# Mutations in a minibinder against UPF0311 protein JO328_15160

The target is UPF0311 protein JO328_15160 from a Hyphomicrobiales bacterium.

Target sequence: MAEIKTELLFKIVLEVPSILDLGETPYGSRRIARVGGGTFEGPKMKGRVLDGGGDWLLLRRDGVLQLDVRLTLETEDKQHVYMTYRGYRHGPKDVIDRLNRGEAVEPSLYYFRATPYFETASQKYTWLNGICAVATGLREPSGPTYHVFQVL

Starting binder sequence: MSLEEYISESWKYAKPYYNKAKKKAGLKDGELKKALKKLKKKPSIENFEELYKEFKKALSKKKDKKYKKEAKKAISAFNNALQGQKEYKRKN

The predicted pose of the binder on its target:
């Protein structure tokens, strides 16, 4: 039976200074969250999230929240990594309502997953250009947190 | 639960970030106290937005950057709470 093995790449915490709510569109409820900063830290790399990124969120009519994120990471040694991810968050209505009001909710009660991709011109971090990754998300009032895992 | 109850609960979870930033930055009560009293008397998205607006206004008057970390977390918490409230209103 085939298995997927993973290893923690880093934990990333995002700062969201503003959210533009476009309201109901033909595609669903559209929100655009500005990413103004943040930090990431892991065994092989750490640093900060640059201003200028965003999350083009879509809340579908079936209750699935789609994430569509573009970020620039700056490592401690000043290398730049373009990080993108798409993902999904959903769960029972009552669980999502609790999350949305800021309540701490056991992660096993809902689904929050993403698939990151990386791009860099850095020779030191060029190995990022050829990996697959997965992430788990955690919603906190101060901003979202993700644990990002490299698929081995 | 009603929208008013939901907004009250939403404030409960944002309040610690607000309090920490307010204390760290030394923000005066003044307009903040008025906005908070209004929100507690009538929980509504409009009154929550008013508190958030006054909070940002009070921060903009401070030149000291010692509170920058706490302020960023509080701003994020306000934005997160408002979006949850709007989503709840839309769905209910």
């Amino acid at each position: 039976m085939a298995e997927i093995k993973t290893e923690l790449l880093f934990k990333i915490v995002l700062e969201v200074p503003s959210i533009l709510d476009l309201g109901e569109t033909p595609y669903g409820s559209r929100r655009i969250a500005r990413v103004g900063g943040g930090t990431f830290e892991g065994p092989k790399m750490k640093g900060r999230v640059l201003d200028g990124g965003g999350d083009w969120l879509l809340l579908r009519r079936d209750g699935v929240l789609q994430l569509d994120v573009r970020l620039t990471l700056e490592t401690e040694d000043k290398q730049h990594v373009y990080m993108t991810y798409r993902g999904y968050r959903h769960g029972p209505k009552d669980v999502i309502d609790r999350l949305n009001r800021g309540e701490a909710v056991e992660p096993s009660l809902y689904y929050f997953r993403a698939t990151p991709y990386f791009e860099t011109a850095s020779q030191k971090y060029t190995w990022l250009n050829g990996i697959c990754a997965v992430a788990t998300g955690l919603r906190e009032p101060s901003g979202p947190t993700y644990h990002v895992f490299q698929v081995l | 639960m009603s929208l008013e109850e939901y907004i009250s609960e939403s404030w409960k979870y944002a309040k610690p970030y607000y309090n920490k930033a307010k204390k760290k930055a030394g923000l005066k009560d003044g307009e903040l106290k008025k906005a908070l009293k209004k929100l507690k008397k009538k929980p509504s998205i409009e009154n929550f937005e008013e508190l958030y607006k006054e909070f940002k206004k009070a921060l903009s008057k401070k030149k000291d950057k010692k509170y920058k970390k706490e302020a960023k977390k509080a701003i994020s918490a306000f934005n997160n709470a408002l979006q949850g409230q709007k989503e709840y209103k839309r769905k209910n």

All structures and binding outcomes here are computed predictions, and none has been measured in an experiment.

Round 1. The starting binder is the first template, and the mutation is R90→K, near the end of helix 4. R90 lies against target E24 and forms a salt bridge with it. Computed binding goes down sharply, and the template is kept. The variant has no reliable placement on the target, so its contacts cannot be read. Lysine preserves the charge, which suggests that the longer reach or the broad hydrogen-bonding head of arginine matters here.

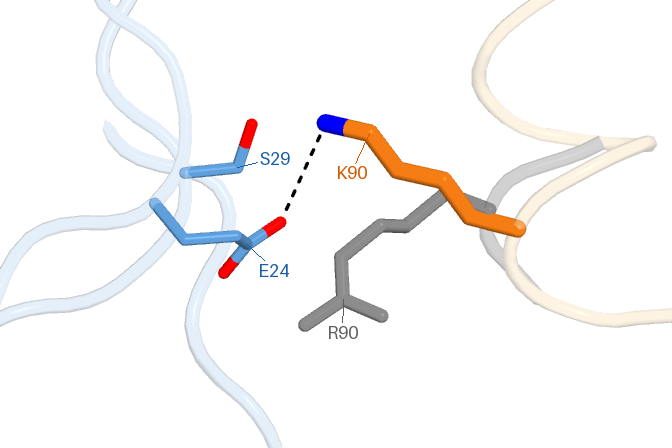
R90→K near target E24 and S29, with the old side chain in gray, the new one in orange and target residues in blue. Only one of the repeated predictions is pictured each time, with dashes for its possible hydrogen bonds; a bond that most other predictions lack is treated as absent in the text.

Round 2. The mutations are Y6→K + I75→L + R90→H. Y6, in helix 1, rests on target D97 and R101 and hydrogen-bonds to their backbone. In helix 4, I75 touches target P17 and R90 pairs with target E24. The result is a large drop in computed binding, and the template stands. The complex is too uncertain to inspect. Lysine puts a positive charge near target R101 and histidine is shorter than arginine and mostly neutral, but neither can be singled out as the cause.

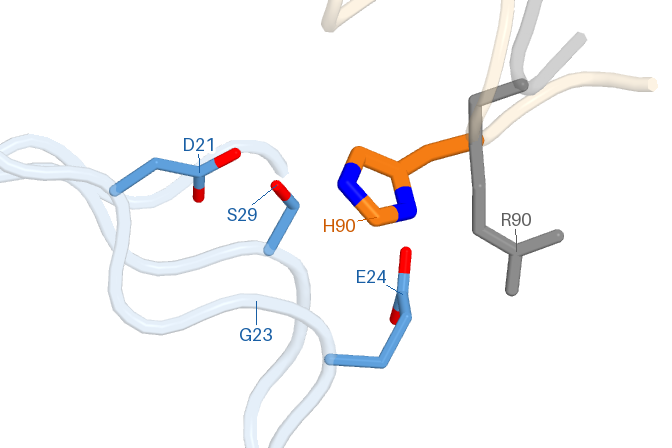
R90→H with target D21, G23, E24 and S29.

Round 3. A77→S + K86→E + E87→R all fall in helix 4. A77 contacts target P141 and shares a backbone hydrogen bond with it, while K86 grazes target D21. E87 forms a salt bridge with target R31, touches L59 and hydrogen-bonds to N100. Computed binding goes far down, and the variant is dropped. No dependable binding mode emerges. Repulsion is a plausible cause, since the charge reversals place an acid near target D21 and an arginine near target R31.

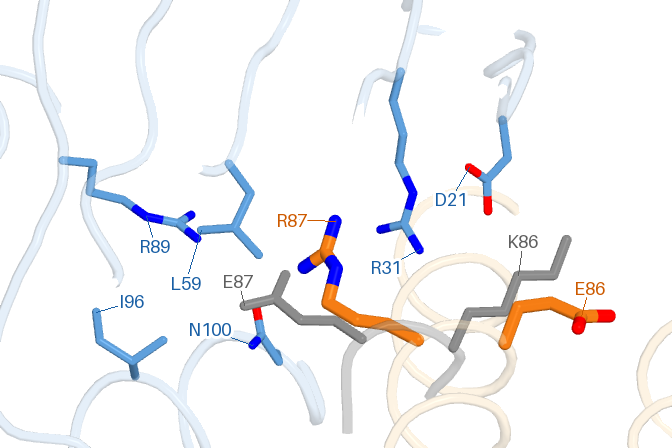
E87→R and K86→E with target D21, R31, L59 and N100.

Round 4. Y6→T + S10→H + I75→T + E87→R alter both helix 1 and helix 4. Y6 contacts target D97 and R101, S10 touches target R101, I75 meets target P17, and E87 pairs with target R31. Again computed binding goes down steeply, leaving the template unchanged. The model cannot settle on a position for this binder. E87→R recurs from round 3, consistent with a need for an acid there, although the lost ring at 6 or the added bulk at 10 could also contribute.

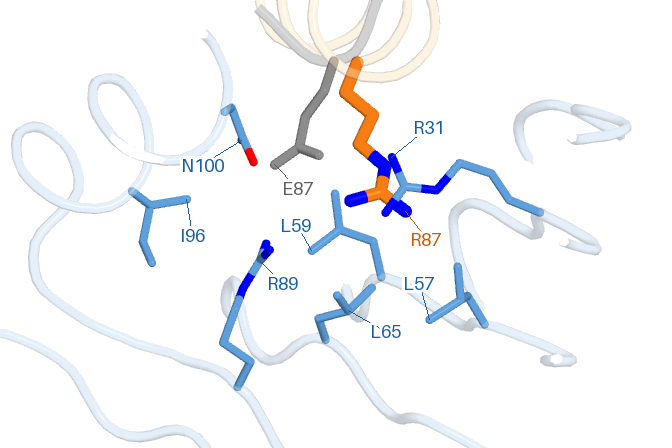
E87→R with target R31, L59 and N100, the variant laid onto the template's pose.

Round 5. The mutations are Y17→T + K73→N + I75→M + Q83→R. Y17, in helix 1, lies on target P141 and S142. Along helix 4, K73 touches target S142, I75 touches target P17, and Q83 rests on target I19 and R31. Computed binding goes down by a wide margin, and none is retained. The predicted arrangement is unreliable. An arginine at 83 may be repelled by target R31, but the other mutations are not ruled out.

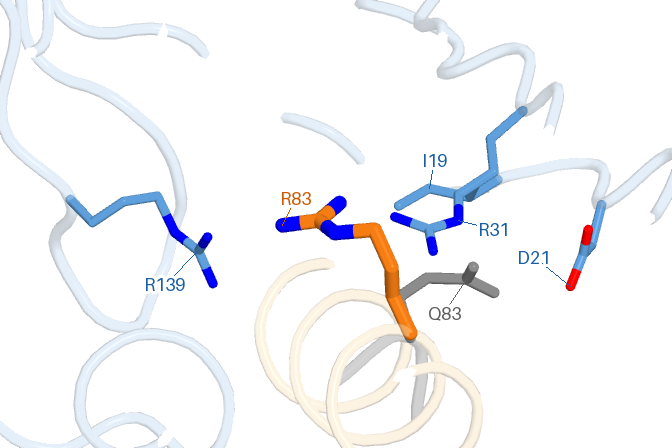
Q83→R with target I19, D21, R31 and R139.

Round 6. Y13→F removes the hydroxyl from a helix 1 ring that lies against target G102 and E103. Computed binding is about level, so the template stays. F13 touches the same residues, and binder N79 picks up contact with target S18. The hydroxyl appears to add little.

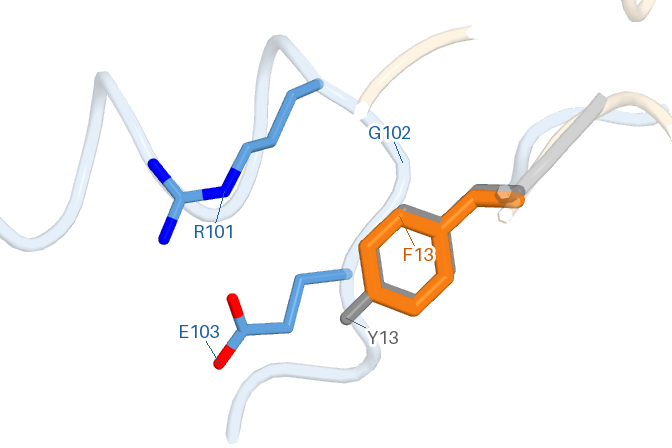
Y13→F with target R101, G102 and E103.

Round 7. N79→T + Q83→W + Y88→H + N92→Q change helix 4 and the tail beyond it. N79 hydrogen-bonds to the backbone of target P17 and touches I19, and Q83 lies on target I19 and R31. Y88 contacts target D97, and N92 hydrogen-bonds to target K93. A large fall in computed binding follows, and the set is discarded. T79 bonds to the backbone of target V16 instead and rests on P17, W83 keeps the glutamine's partners, and H88 and Q92 hold no stable contact. Binder Y6 shifts from target D97 to N100, Y52 bonds to the backbone of target P17, and A77 loses its bond to target P141. The bulky tryptophan may displace the binder, though the lost contacts at 88 and 92 are another possible cause.

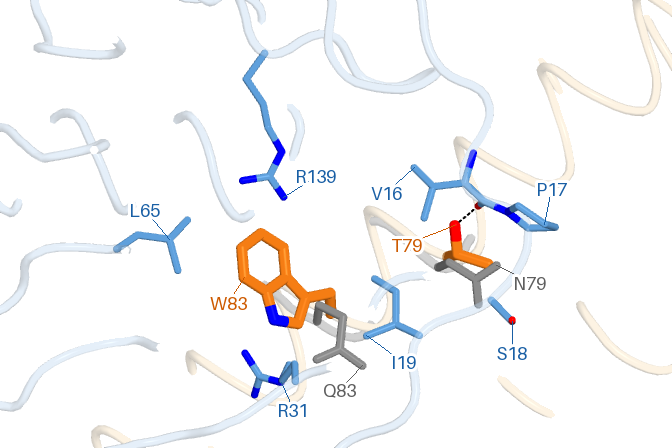
Q83→W and N79→T with target V16, P17, I19 and R31.

Round 8. N80→F replaces a helix 4 residue that hydrogen-bonds to target R139 and touches P141. Computed binding goes up strongly, and this variant becomes the template. F80 sits among target V16, I19, R139, S142, G143 and P144. Binder N79 gains contact with target S18, while K73 loses target S142 and A77 loses P141. The ring probably fills a largely nonpolar pocket that the small, polar asparagine leaves open, and burying that surface seems to outweigh the lost hydrogen bonds.

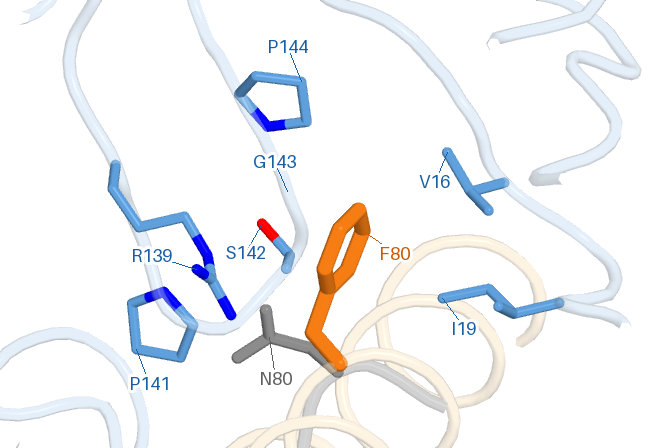
N80→F with target V16, I19, R139, P141, S142, G143 and P144.

Round 9. The mutations are N79→T + F80→Y + Q83→L + Y88→F, all in helix 4. N79 bonds to the backbone of target V16 and P17, F80 occupies its pocket, Q83 lies on target I19 and R31, and Y88 touches target D97. Computed binding goes down, so the round 8 template remains. Y80 and L83 keep their predecessors' partners, T79 retains the bond to P17 but not V16, and F88 loses steady contact. Binder Y6 again moves from target D97 to N100, and S10 leaves target R101. Burying a hydroxyl in the pocket may be costly, but the drop could equally come from 79, 83 or 88, which also change in round 7.

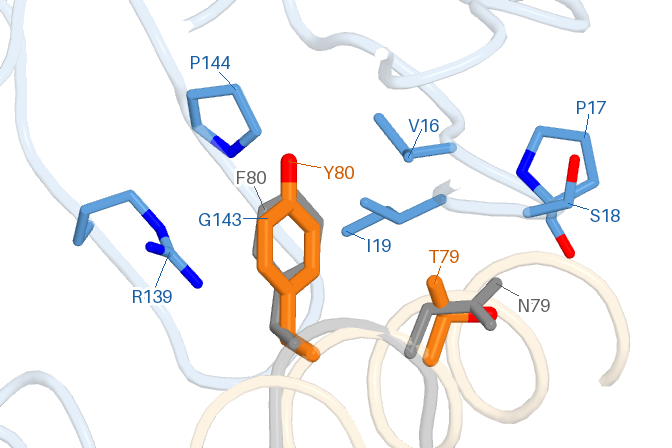
F80→Y and N79→T with target V16, P17, I19, R139 and P144.

Round 10. Y6→W enlarges the helix 1 ring that rests on target D97 and R101 and bonds to their backbone. There is no clear change in computed binding, and the template is kept. W6 gives up those hydrogen bonds but spreads over target D97, N100 and R101. Binder M1, Y13 and Q83 gain a contact with target R101, a hydrogen bond to E103 and a contact with D21, respectively, while binder E87 and Y88 lose target N100 and D97. The gains and losses seem to cancel.

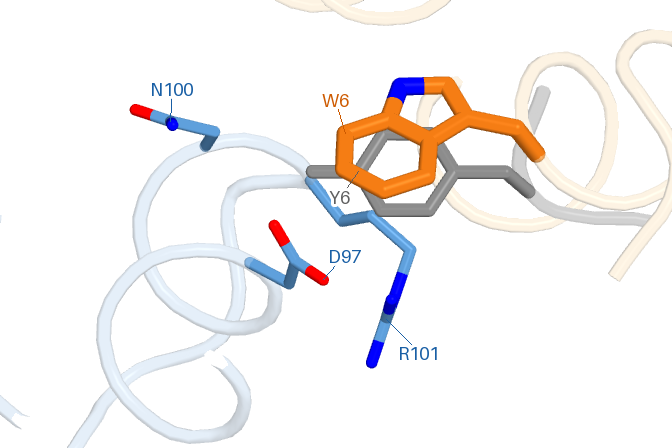
Y6→W with target D97, N100 and R101.

Round 11. Y6→W + Y13→N + Y52→K span helices 1 and 3. Y6 contacts target D97 and R101, Y13 lies on target G102 and E103, and Y52 only brushes target P17. Computed binding goes up, and all three enter the template. N13 keeps the tyrosine's partners and adds a hydrogen bond to the backbone of target R101. W6 sits as in round 10, K52 has no stable contact, and binder E87 trades its bond to target N100 for one to S29. Since Y6→W alone is neutral, the gain presumably needs at least one of the other mutations, and the new bond from N13 is the most visible candidate.

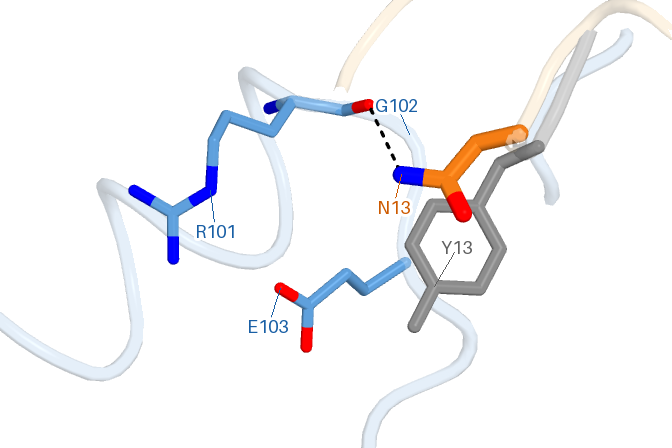
Y13→N with target R101, G102 and E103.

Round 12. The mutations are K66→S + N79→A + L82→I + E87→D. K66, in a loop, and L82, in helix 4, make no lasting contact. N79 bonds to the backbone of target V16 and P17 and touches I19, while E87 pairs with target R31, bonds to S29 and touches L59. Up goes computed binding, and the variant becomes the template. A79 lies against target S18 and I19, D87 keeps the R31 salt bridge despite sitting near the like charge of target D21, and S66 and I82 stay out of contact. Binder K52 now bonds to the backbone of target P17, E9 touches target R101, and K73 regains target S142. Alanine favors helices and may allow a closer fit, but its effect is not isolated.

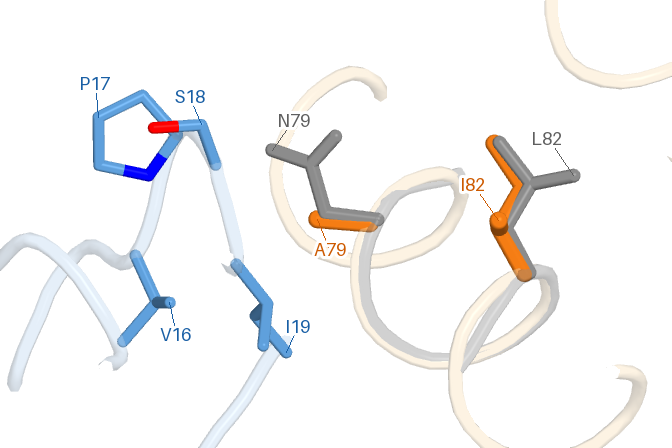
N79→A and L82→I with target V16, P17, S18 and I19.

Round 13. S10→W puts a large ring on helix 1, where the serine only skims target R101. Computed binding goes down heavily, and the serine stays. W10 contacts target N100, R101, G102 and P141 and hydrogen-bonds to the N100 backbone. These added contacts do not explain the loss. Crowding is one possibility, which would also fit the histidine in round 4.

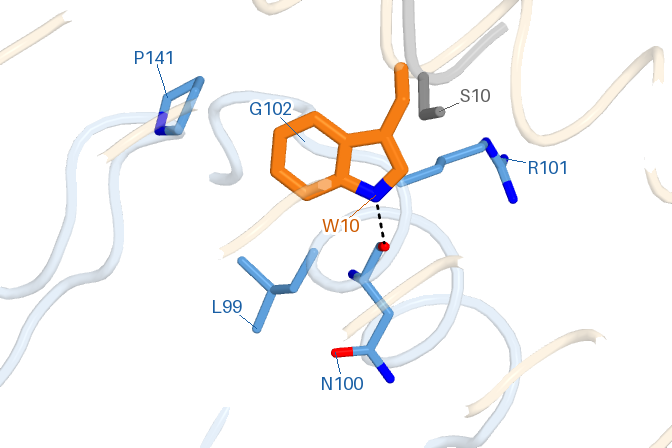
S10→W with target N100, R101, G102 and P141.

Round 14. M1→N + E9→G + Y17→F affect the binder's N terminus and helix 1. M1 and E9 touch target R101, and Y17 lies on target P141 and S142. Computed binding holds roughly steady, and the template is unchanged. N1 loses its contact, G9 scarcely reaches R101, and binder N13 loses target E103, while F17 keeps both partners. The side chains at 1 and 9 and the hydroxyl at 17 appear dispensable.

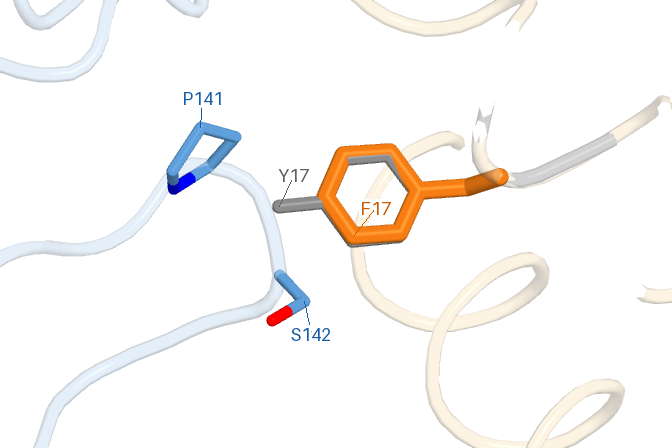
Y17→F with target P141 and S142.

Round 15. E9→Q neutralizes the helix 1 acid that touches target R101. This leaves computed binding about where it was, and it is not adopted. Q9 still touches R101 and adds a hydrogen bond to it. As with the glycine in round 14, the position seems to need no charge.

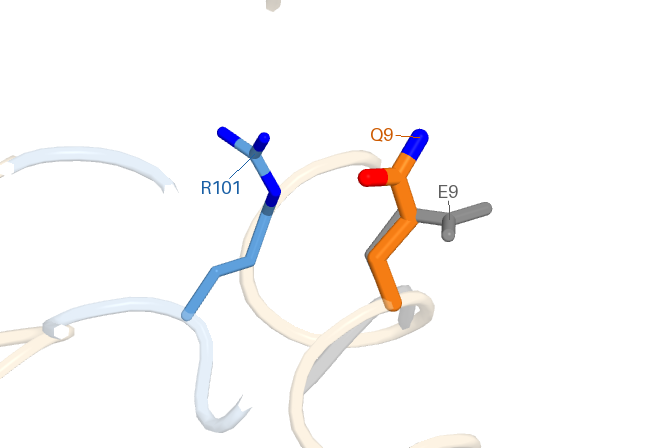
E9→Q with target R101.

Round 16. The mutations are N13→D + K52→R + R90→H. N13 bonds to the backbone of target R101 and touches G102 and E103, and K52 bonds to the backbone of target P17. R90 now forms its salt bridge with target D21, touches E24 and lies near the like charge of R31. Computed binding goes down substantially, and the template stands. D13 loses the backbone bond and brings a negative charge close to target E103. R52 hardly reaches P17, and H90 hydrogen-bonds to E24 without a salt bridge. Each could contribute, since aspartate lacks the hydrogen-bond donor of asparagine and position 90 again loses its arginine.

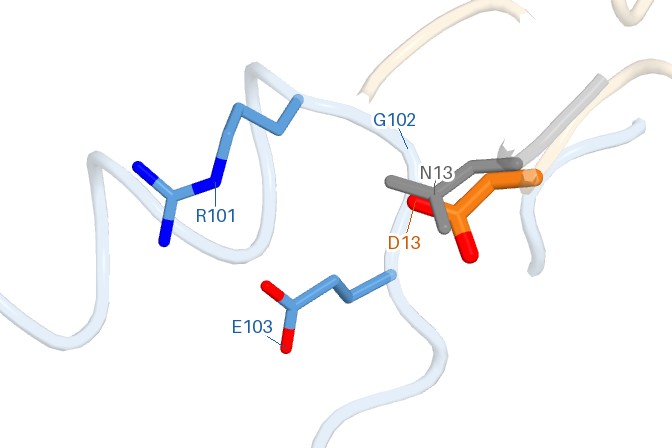
N13→D with target R101, G102 and E103.

Round 17. Y17→I swaps the helix 1 ring on target P141 and S142 for a branched aliphatic side chain. Computed binding is essentially unchanged, and the template is retained. I17 keeps P141 and loses S142, suggesting that nonpolar contact with the proline is sufficient.

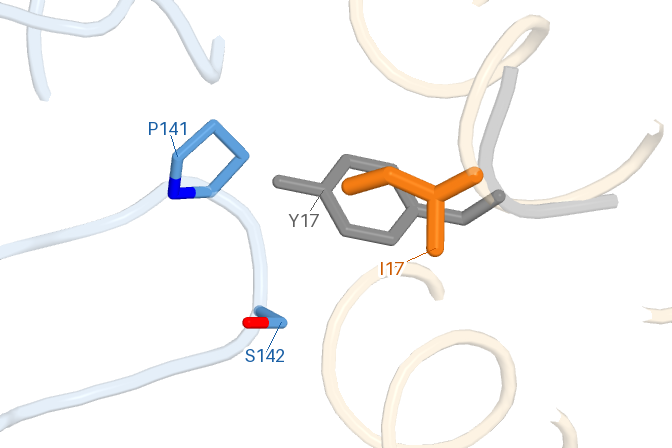
Y17→I with target P141 and S142.

The best design is the round 12 template, which carries Y6→W + Y13→N + Y52→K + K66→S + N79→A + N80→F + L82→I + E87→D. Its computed binding is far above that of the starting binder, and its interface is predicted with confidence.

Final binder sequence: MSLEEWISESWKNAKPYYNKAKKKAGLKDGELKKALKKLKKKPSIENFEELKKEFKKALSKKKDKSYKKEAKKAISAFAFAIQGQKDYKRKN

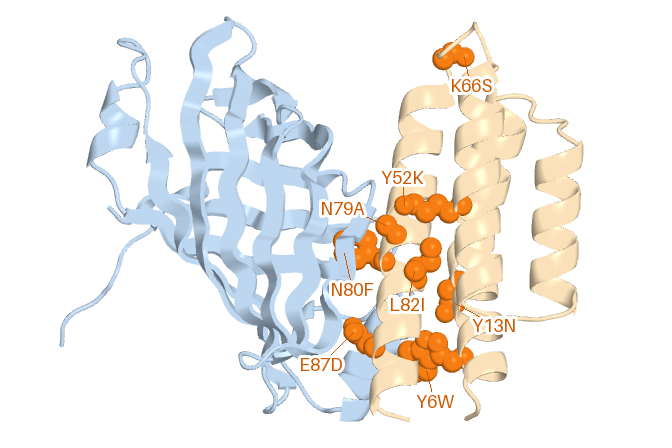
The final complex, with the target in pale blue, the binder in pale orange and side chains that differ from the start as orange spheres.

The predictions favor a binder whose helix 4 runs along target residues 15 to 24 while helix 1 covers target D97 to E103. The clearest preference is for phenylalanine at binder position 80, in the pocket lined by target V16, I19, R139 and P144. Further along helix 4, they favor an acid at 87 facing target R31 and arginine at 90 beside target D21 and E24. Alanine at 79 and lysine at 52 are compatible with improved computed binding, though neither is tested alone. I75 on target P17 and Q83 on target I19 and R31 are best kept provisionally, as they are replaced only in combinations that lower computed binding.

On helix 1, the predictions favor a large aromatic residue at 6 and a small one at 10. At 13 they accept an aromatic ring and lean toward asparagine, which can bond to the backbone of target R101. Position 17 accepts tyrosine, phenylalanine or isoleucine against target P141, and positions 1 and 9 appear tolerant. They argue against tryptophan at 10 and lysine at 90 and, on the weaker evidence of combined mutations, against histidine at 90, arginine at 83 or 87, and an acid at 13 or 86.